Redesigning a minibinder for secondary thiamine-phosphate synthase

The target is secondary thiamine-phosphate synthase enzyme.

Target sequence: MIELKVPSTGLNSHYDITDDVVRLLAEHHAGDGLAGVFAHGSTVGLTVMRYEPGAVQDLLAALDRMAPATPAEGARYLHELTTGDPNGFSHLKSSLLGTSLLVPYADGALGMSATHRVVLFDFDLKPATRRVLIDPPRPASSGNGLPTGKESNE

Starting binder sequence: SDEELEEMMEELREMIYDINRAVERARYSPDPDEKERRIDRAEDMLEDAARLLRRIIREAREDPEEYTAERRAHIKHLVNQVEMLEAVLAALR

Structure prediction before any mutation:
């Protein structure tokens, strides 16, 4: 597992980590295939999106409607009651967005569309260094390169 | 001081969060005159946030020992967020 550390300010902050993912895969001599990307934390999320101001605003607004910081009628999230942590909405946003991705990687590039970026969101209340774990595809010289029917025993 | 800088950065993060919500209130205003007033309020809030950000940058640079790589990354992100909100409000107008 490759580790990327992202200094984060929290509070719905967002970070285009695409170039970091590509760089780390290249530095570790990754083969072609699907790379795994995992945000290590219960209050962060990952998505592949068009990373531009309107799309970001639309996503954050949608998450805020589903997981508002103050639930209706002054209620509190049950997570806050069971743990004492005031960030119940942060956990819910993380679960709604998701914390893992599979991204194509070939020829030193992510095989996404030209407008796609890998974006880390931090929904927590306080700054923190966030960990993103990257599982590279096997190096081309370490396997038979392409899965075939003769290796399949599904 | 380092504590004062952290307090200003925390204030700015909260302002940015509030501006995002103000943008949504303006965006979904059904009355054109109310929408205009809400955009004006959001722009005023963003102007205040931009002023605080400039103060944060100035004060962070005055103490190189406190201007760590981590602090620079946090400030760079705050700059990006303010710039994105500027673009959103300009488009909403």
């Amino acid at each position: 597992m490759i580790e990327l550390k992202v200094p984060s300010t929290g509070l719905n902050s967002h970070y285009d980590i695409t170039d970091d993912v590509v760089r780390l895969l290249a530095e570790h001599h990754a083969g072609d295939g699907l790379a795994g990307v995992f945000a290590h934390g219960s209050t962060v999320g990952l998505t592949v999106m068009r990373y531009e101001p309107g799309a970001v605003q639309d996503l954050l607004a949608a998450l805020d409607r589903m997981a508002p910081a103050t639930p209706a009628e002054g209620a509190r999230y049950l997570h806050e009651l069971t743990t004492g942590d005031p960030n119940g909405f942060s956990h819910l946003k993380s679960s709604l967005l998701g914390t893992s991705l599979l991204v194509p990687y070939a020829d030193g590039a992510l095989g996404m569309s030209a407008t796609h970026r890998v974006v880390l969101f931090d929904f927590d209340l306080k700054p923190a260094t966030r960990r993103v774990l990257i599982d590279p595809p096997r190096p081309a010289s370490s396997g038979n390169g392409l899965p075939t029917g003769k290796e399949s025993n599904e | 001081s380092d504590e004062e800088l952290e307090e200003m950065m925390e204030e700015l993060r909260e302002m940015i969060y509030d501006i995002n919500r103000a943008v949504e209130r303006a965006r979904y205003s059904p009355d054109p005159d109310e929408k205009e007033r809400r955009i004006d309020r959001a722009e005023d809030m963003l102007e205040d946030a931009a002023r605080l950000l400039r103060r944060i940058i100035r004060e962070a640079r005055e103490d190189p020992e406190e201007y760590t790589a981590e602090r620079r990354a946090h400030i760079k992100h705050l700059v990006n967020q303010v710039e994105m909100l500027e673009a959103v409000l300009a488009a909403l107008r």

All structures and binding effects described here come from computer prediction, not from experiment.

Do the binder substitutions glutamate 70 to alanine, histidine 77 to tyrosine and leucine 85 to histidine help or hurt predicted binding? They hurt badly. In the starting design, His77 rests against target Tyr15, while Glu70 and Leu85, on the same helix, only graze the target. The variant has no reliable pose, so the cause is unclear.

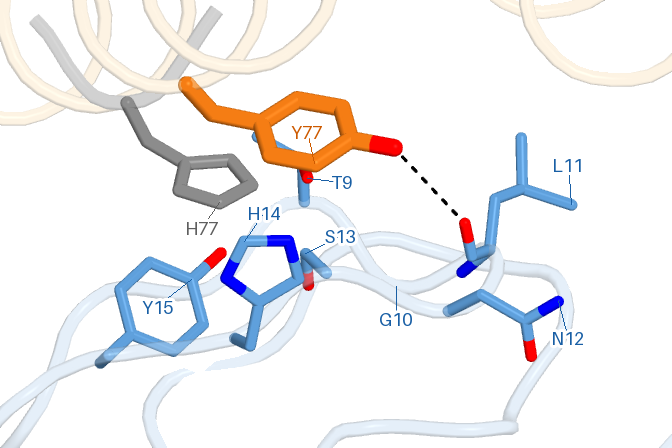
Histidine 77 to tyrosine near target His14 and Tyr15, with the old side chain gray, the new one orange and target residues blue. Each close-up shows one of several predicted models, with close polar atoms joined by dashes; the text goes by what most predictions agree on, which may be fewer bonds.

Would a design with tyrosine 17 to leucine and glutamate 24 to arginine outcompete the running best, still the starting design? No, it is predicted to lose. On the binder's first helix, Glu24 hydrogen-bonds to target Gln57, and Tyr17 brushes target Leu11 and Asn12. Reversing a charge or removing a ring could matter, but the new pose is uncertain.

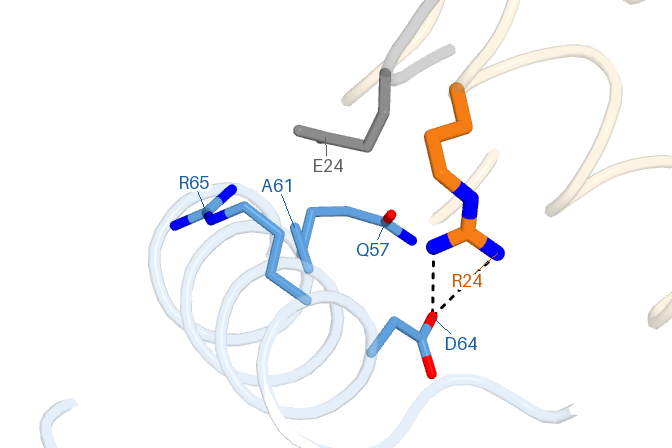
Glutamate 24 to arginine near target Gln57, Ala61 and Arg65.

Is glutamate 70 to methionine with leucine 85 to asparagine predicted to be beneficial, detrimental or neutral? Strongly detrimental. Binder Glu70 only skims target Pro7 and Thr129, and Leu85 skims target Gln57. Such light contacts do not explain the loss, and no dependable pose emerges.

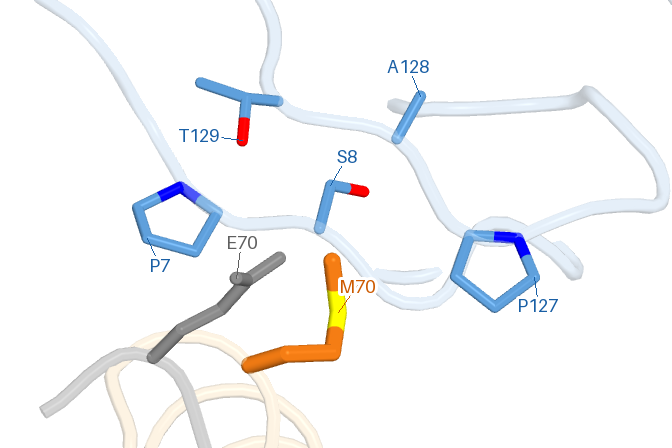
Glutamate 70 to methionine near target Pro7 and Thr129.

With histidine 77 to methionine and leucine 85 to serine, would the binder hold on more firmly? No, less firmly, by prediction. The ring that meets target Tyr15 is gone, and the pose is unresolved. Binder Leu85 again turns polar, perhaps weakening the binder's own hydrophobic packing.

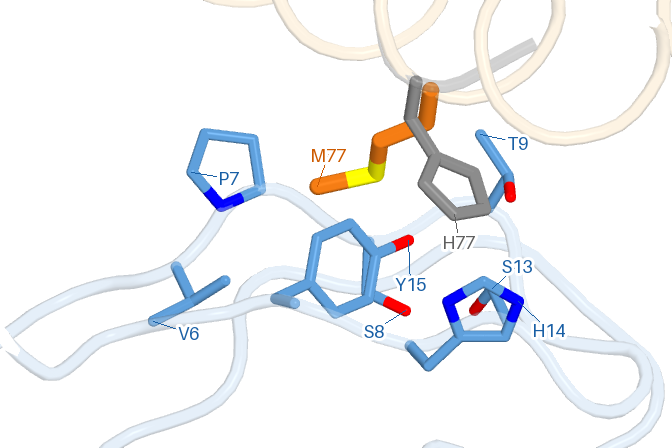
Histidine 77 to methionine, laid onto the earlier pose, near target Tyr15.

Does a design with arginine 13 to asparagine, glutamine 81 to glutamate and methionine 84 to isoleucine outperform the running best? No, its predicted binding is far worse. Binder Arg13 hydrogen-bonds to the backbone of target Thr9, Gln81 meets target Ser13, and Met84 lies against target His14, Tyr51 and Pro53. With all three altered and no trustworthy pose, none can be singled out.

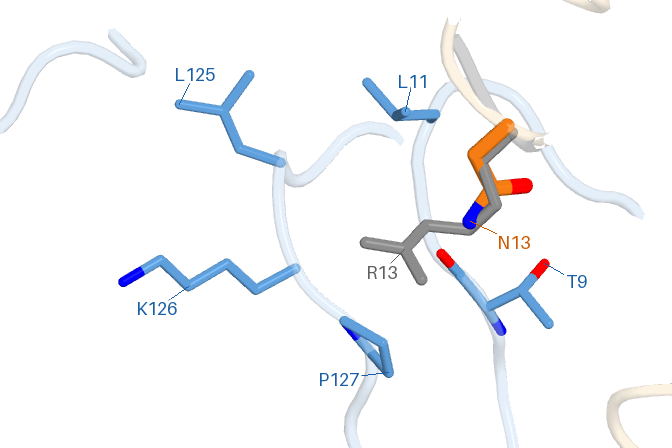
Arginine 13 to asparagine, laid onto the earlier pose, near target Thr9, Leu11 and Pro127.

Do glutamate 10 to aspartate and tyrosine 17 to phenylalanine make the binder bind better? No, predicted binding stays about the same, and neither is kept. Binder Asp10 just reaches target Pro127, while Phe17 settles against target Leu11 and Ala69, which the tyrosine only brushed. The hydroxyl appears dispensable.

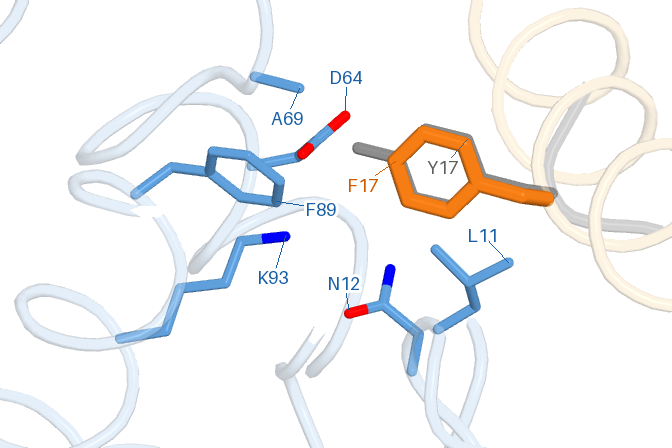
Tyrosine 17 to phenylalanine near target Leu11, Asn12 and Ala69.

Do glutamate 24 to isoleucine and leucine 78 to glutamate help or hurt? Neither, in the prediction, so the starting design stays. Binder Ile24 gives up the hydrogen bond to target Gln57 but still covers target Ala61, suggesting that bond is not essential. Position 78 grazes target Thr9 either way.

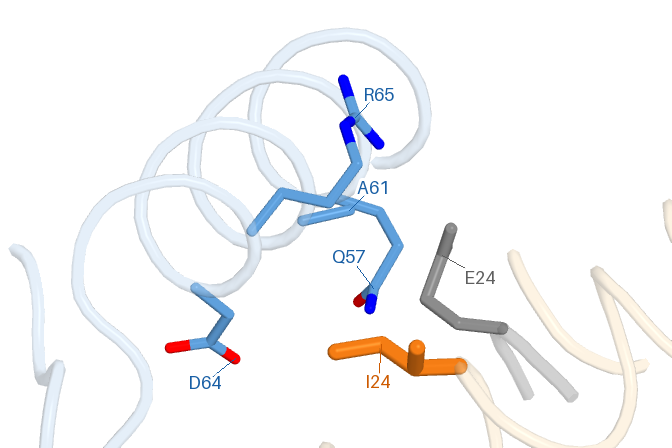
Glutamate 24 to isoleucine near target Gln57 and Ala61.

Would a design with histidine 77 to proline and glutamine 81 to asparagine outcompete the running best? No, it is expected to lose. The original side chains meet target Tyr15 and Ser13, and their replacements cannot be placed reliably. Proline lacks a backbone hydrogen-bond donor and may distort the binder's helix.

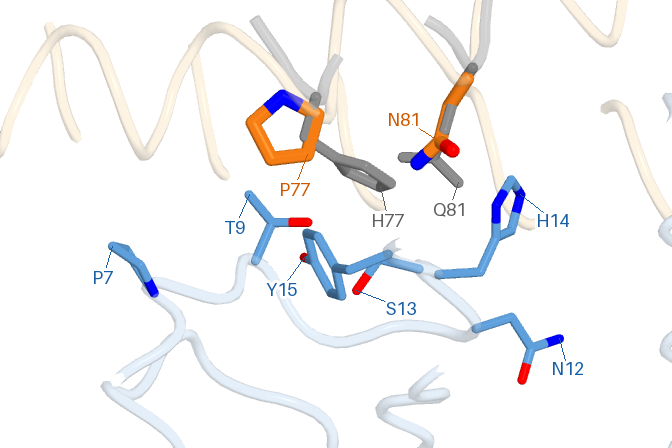
Histidine 77 to proline and glutamine 81 to asparagine near target Ser13, His14 and Tyr15.

Is arginine 13 to lysine with glutamate 24 to alanine beneficial, detrimental or neutral? Detrimental, as modelled, and the pose is uncertain. Lysine preserves the charge but not the shape that lay along target Thr9, Leu11 and Pro127, while alanine offers little to cover target Ala61.

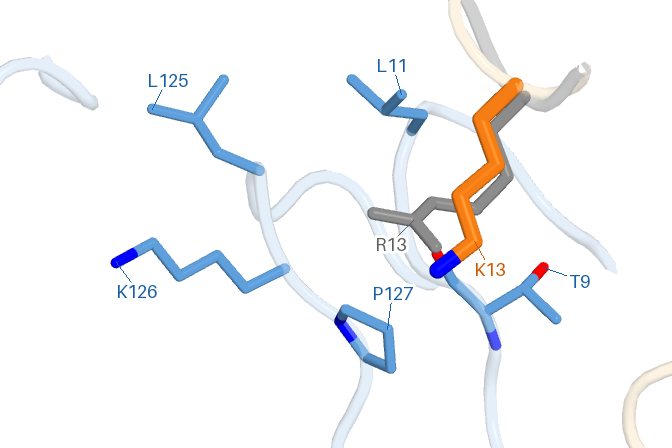
Arginine 13 to lysine, laid onto the earlier pose, near target Thr9, Leu11 and Pro127.

With glutamate 24 to serine and alanine 73 to glycine, would the binder hold on more firmly? No, the predicted grip is weaker. Binder Ser24 loses the bond to target Gln57 and scarcely reaches Ala61. Binder Gly73 leaves target Pro7, and binder His74 leaves target Thr9. Thinner packing and a more flexible helix are plausible causes.

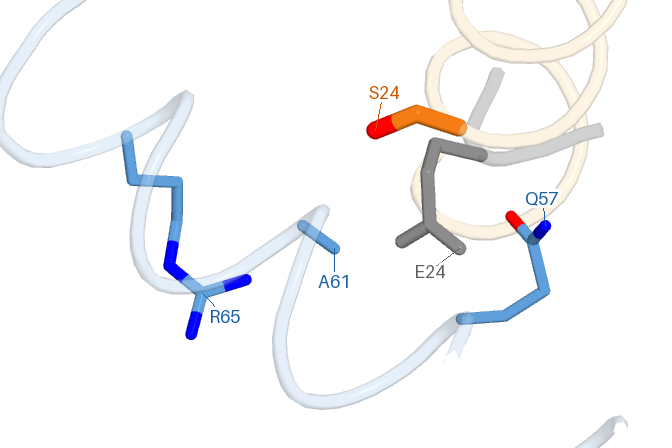
Glutamate 24 to serine near target Gln57 and Ala61.

Does a design with glutamate 70 to lysine and methionine 84 to phenylalanine outperform the running best? Yes, it is predicted to, and it becomes the running best. Binder Phe84 keeps methionine's contacts with target His14, Tyr51 and Pro53 and adds Glu52 and Val56. A broad ring seems to fill this partly aromatic patch well. Lys70 only skims the target, as glutamate did, though its contribution cannot be separated.

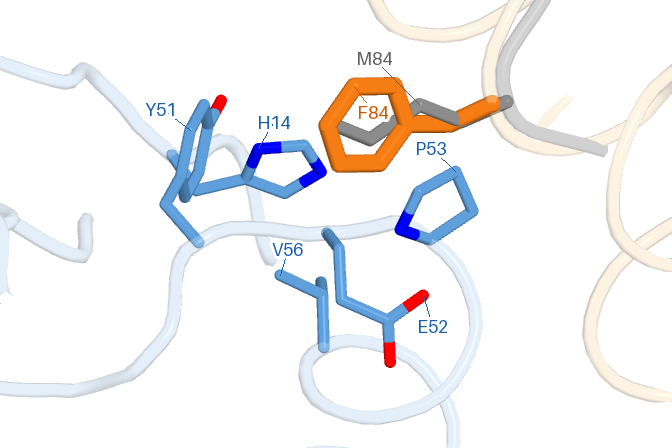
Methionine 84 to phenylalanine among target His14, Tyr51, Glu52, Pro53 and Val56.

Do arginine 13 to isoleucine, asparagine 20 to glutamine and glutamine 81 to asparagine make the binder bind better? Yes, predicted binding rises greatly, and all three carry forward. Binder Ile13 loses target Pro127 but offers a nonpolar surface to Thr9 and Leu11. Where Asn20 only grazed target Gln57, the longer Gln20 hydrogen-bonds to target Asn12 and makes a backbone hydrogen bond to Gln57. Position 81 shifts from target Ser13 to His14. Asn81 also appeared in a losing design, suggesting proline was the trouble there.

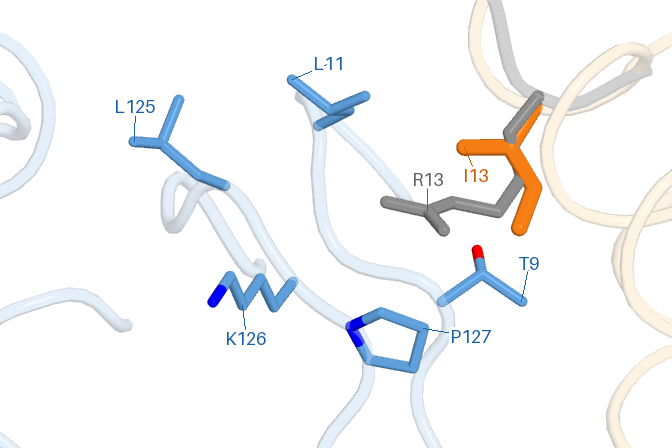
Arginine 13 to isoleucine near target Thr9, Leu11 and Pro127.

Do valine 23 to serine and glutamate 24 to tyrosine help or hurt? They hurt predicted binding badly. Binder Ser23 trades packing against target Gln57 for a hydrogen bond. Tyr24 loses glutamate's bond to Gln57 but spreads over that target helix, bonding to Asp64 and the Ala61 backbone. These added contacts do not explain the loss, although burying polar groups can cost more than their bonds repay.

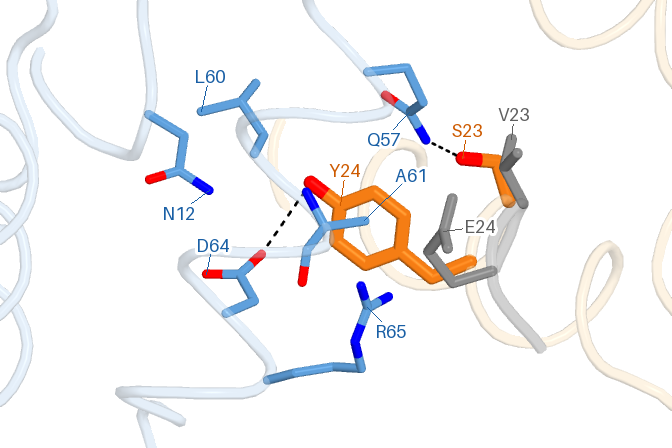
Valine 23 to serine and glutamate 24 to tyrosine near target Gln57, Ala61 and Asp64.

Would a design with alanine 69 to proline and alanine 73 to serine outcompete the running best? Yes, it is expected to win, and both are kept. Neither new residue steadily touches the target, and position 73 loses target Pro7. On the binder's first helix, however, Glu10, Ile13 and Glu14 gain contacts with target Pro127, Ser13 and Leu11, respectively. The effect may be indirect, with proline near the start of the third helix adjusting how the binder sits.

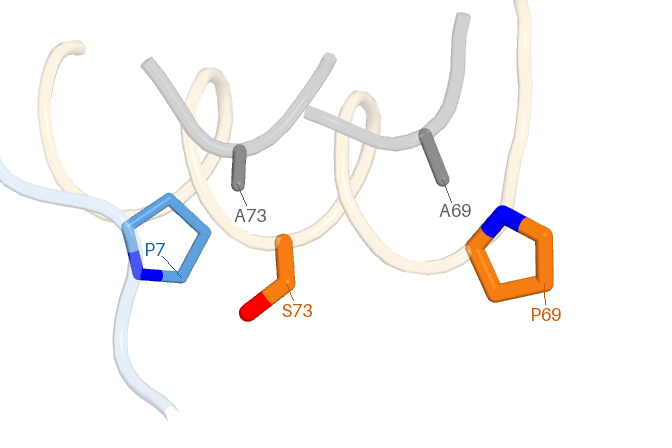
Alanine 69 to proline and alanine 73 to serine, with target Pro7.

Is tyrosine 17 to histidine with arginine 27 to glutamine beneficial, detrimental or neutral? Strongly detrimental in the prediction, so both are dropped. Binder His17 keeps target Leu11 but loses Asn12, and Gln27 reduces a salt bridge with target Asp58 to a hydrogen bond. Binder Ile13 also loses target Leu11 and Ser13, and binder Glu24 approaches the like-charged target Asp64. Weaker charge pairing and looser packing may both contribute.

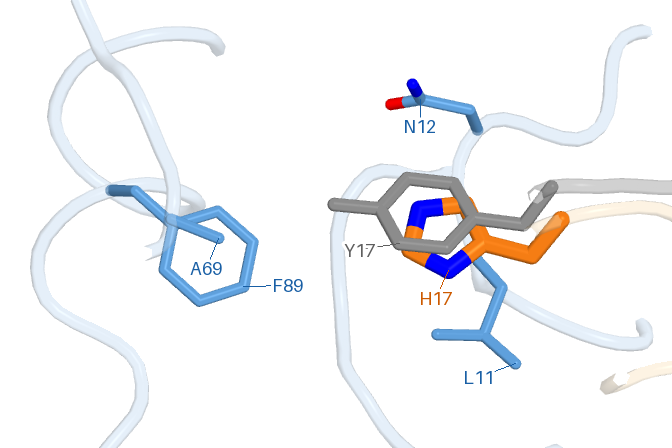
Tyrosine 17 to histidine near target Leu11 and Asn12.

The best design overall carries Ile13, Gln20, Pro69, Lys70, Ser73, Asn81 and Phe84. Its modelled interface is confident, and its predicted binding is far better than the start's.

Final binder sequence: SDEELEEMMEELIEMIYDIQRAVERARYSPDPDEKERRIDRAEDMLEDAARLLRRIIREAREDPEEYTPKRRSHIKHLVNNVEFLEAVLAALR

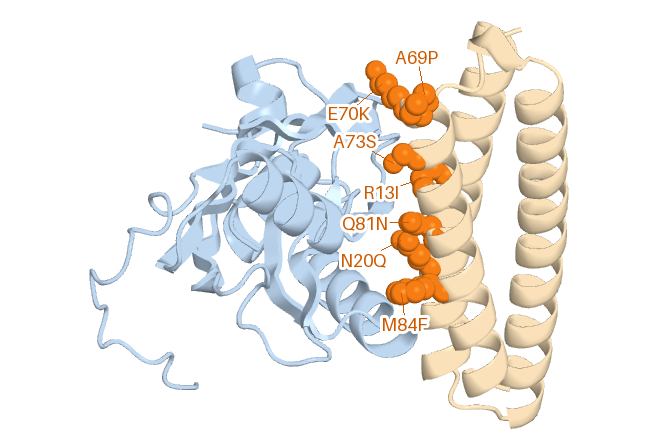
The final complex, with the target pale blue, the binder pale orange and the substituted side chains as orange spheres.

The predictions favor a binder that engages this target with two helices, though every substitution was tested alongside others. On the first helix, they favor nonpolar Ile13 and a six-membered aromatic ring at 17 against target Leu11, and Gln20 bridging target Asn12 and Gln57. Further along, they favor Val23 against target Gln57, glutamate or isoleucine at 24 over target Ala61, and positive Arg27 opposite target Asp58.

On the third helix, they favor His77 against target Tyr15, asparagines at 80 and 81 hydrogen-bonding to target Tyr51 and His14, and aromatic Phe84 with small nonpolar Ala87 and Val88 around target Pro53. They argue against replacing His77, making Leu85 polar, shrinking position 24 to alanine or serine, or trading nonpolar packing and a salt bridge for extra hydrogen bonds.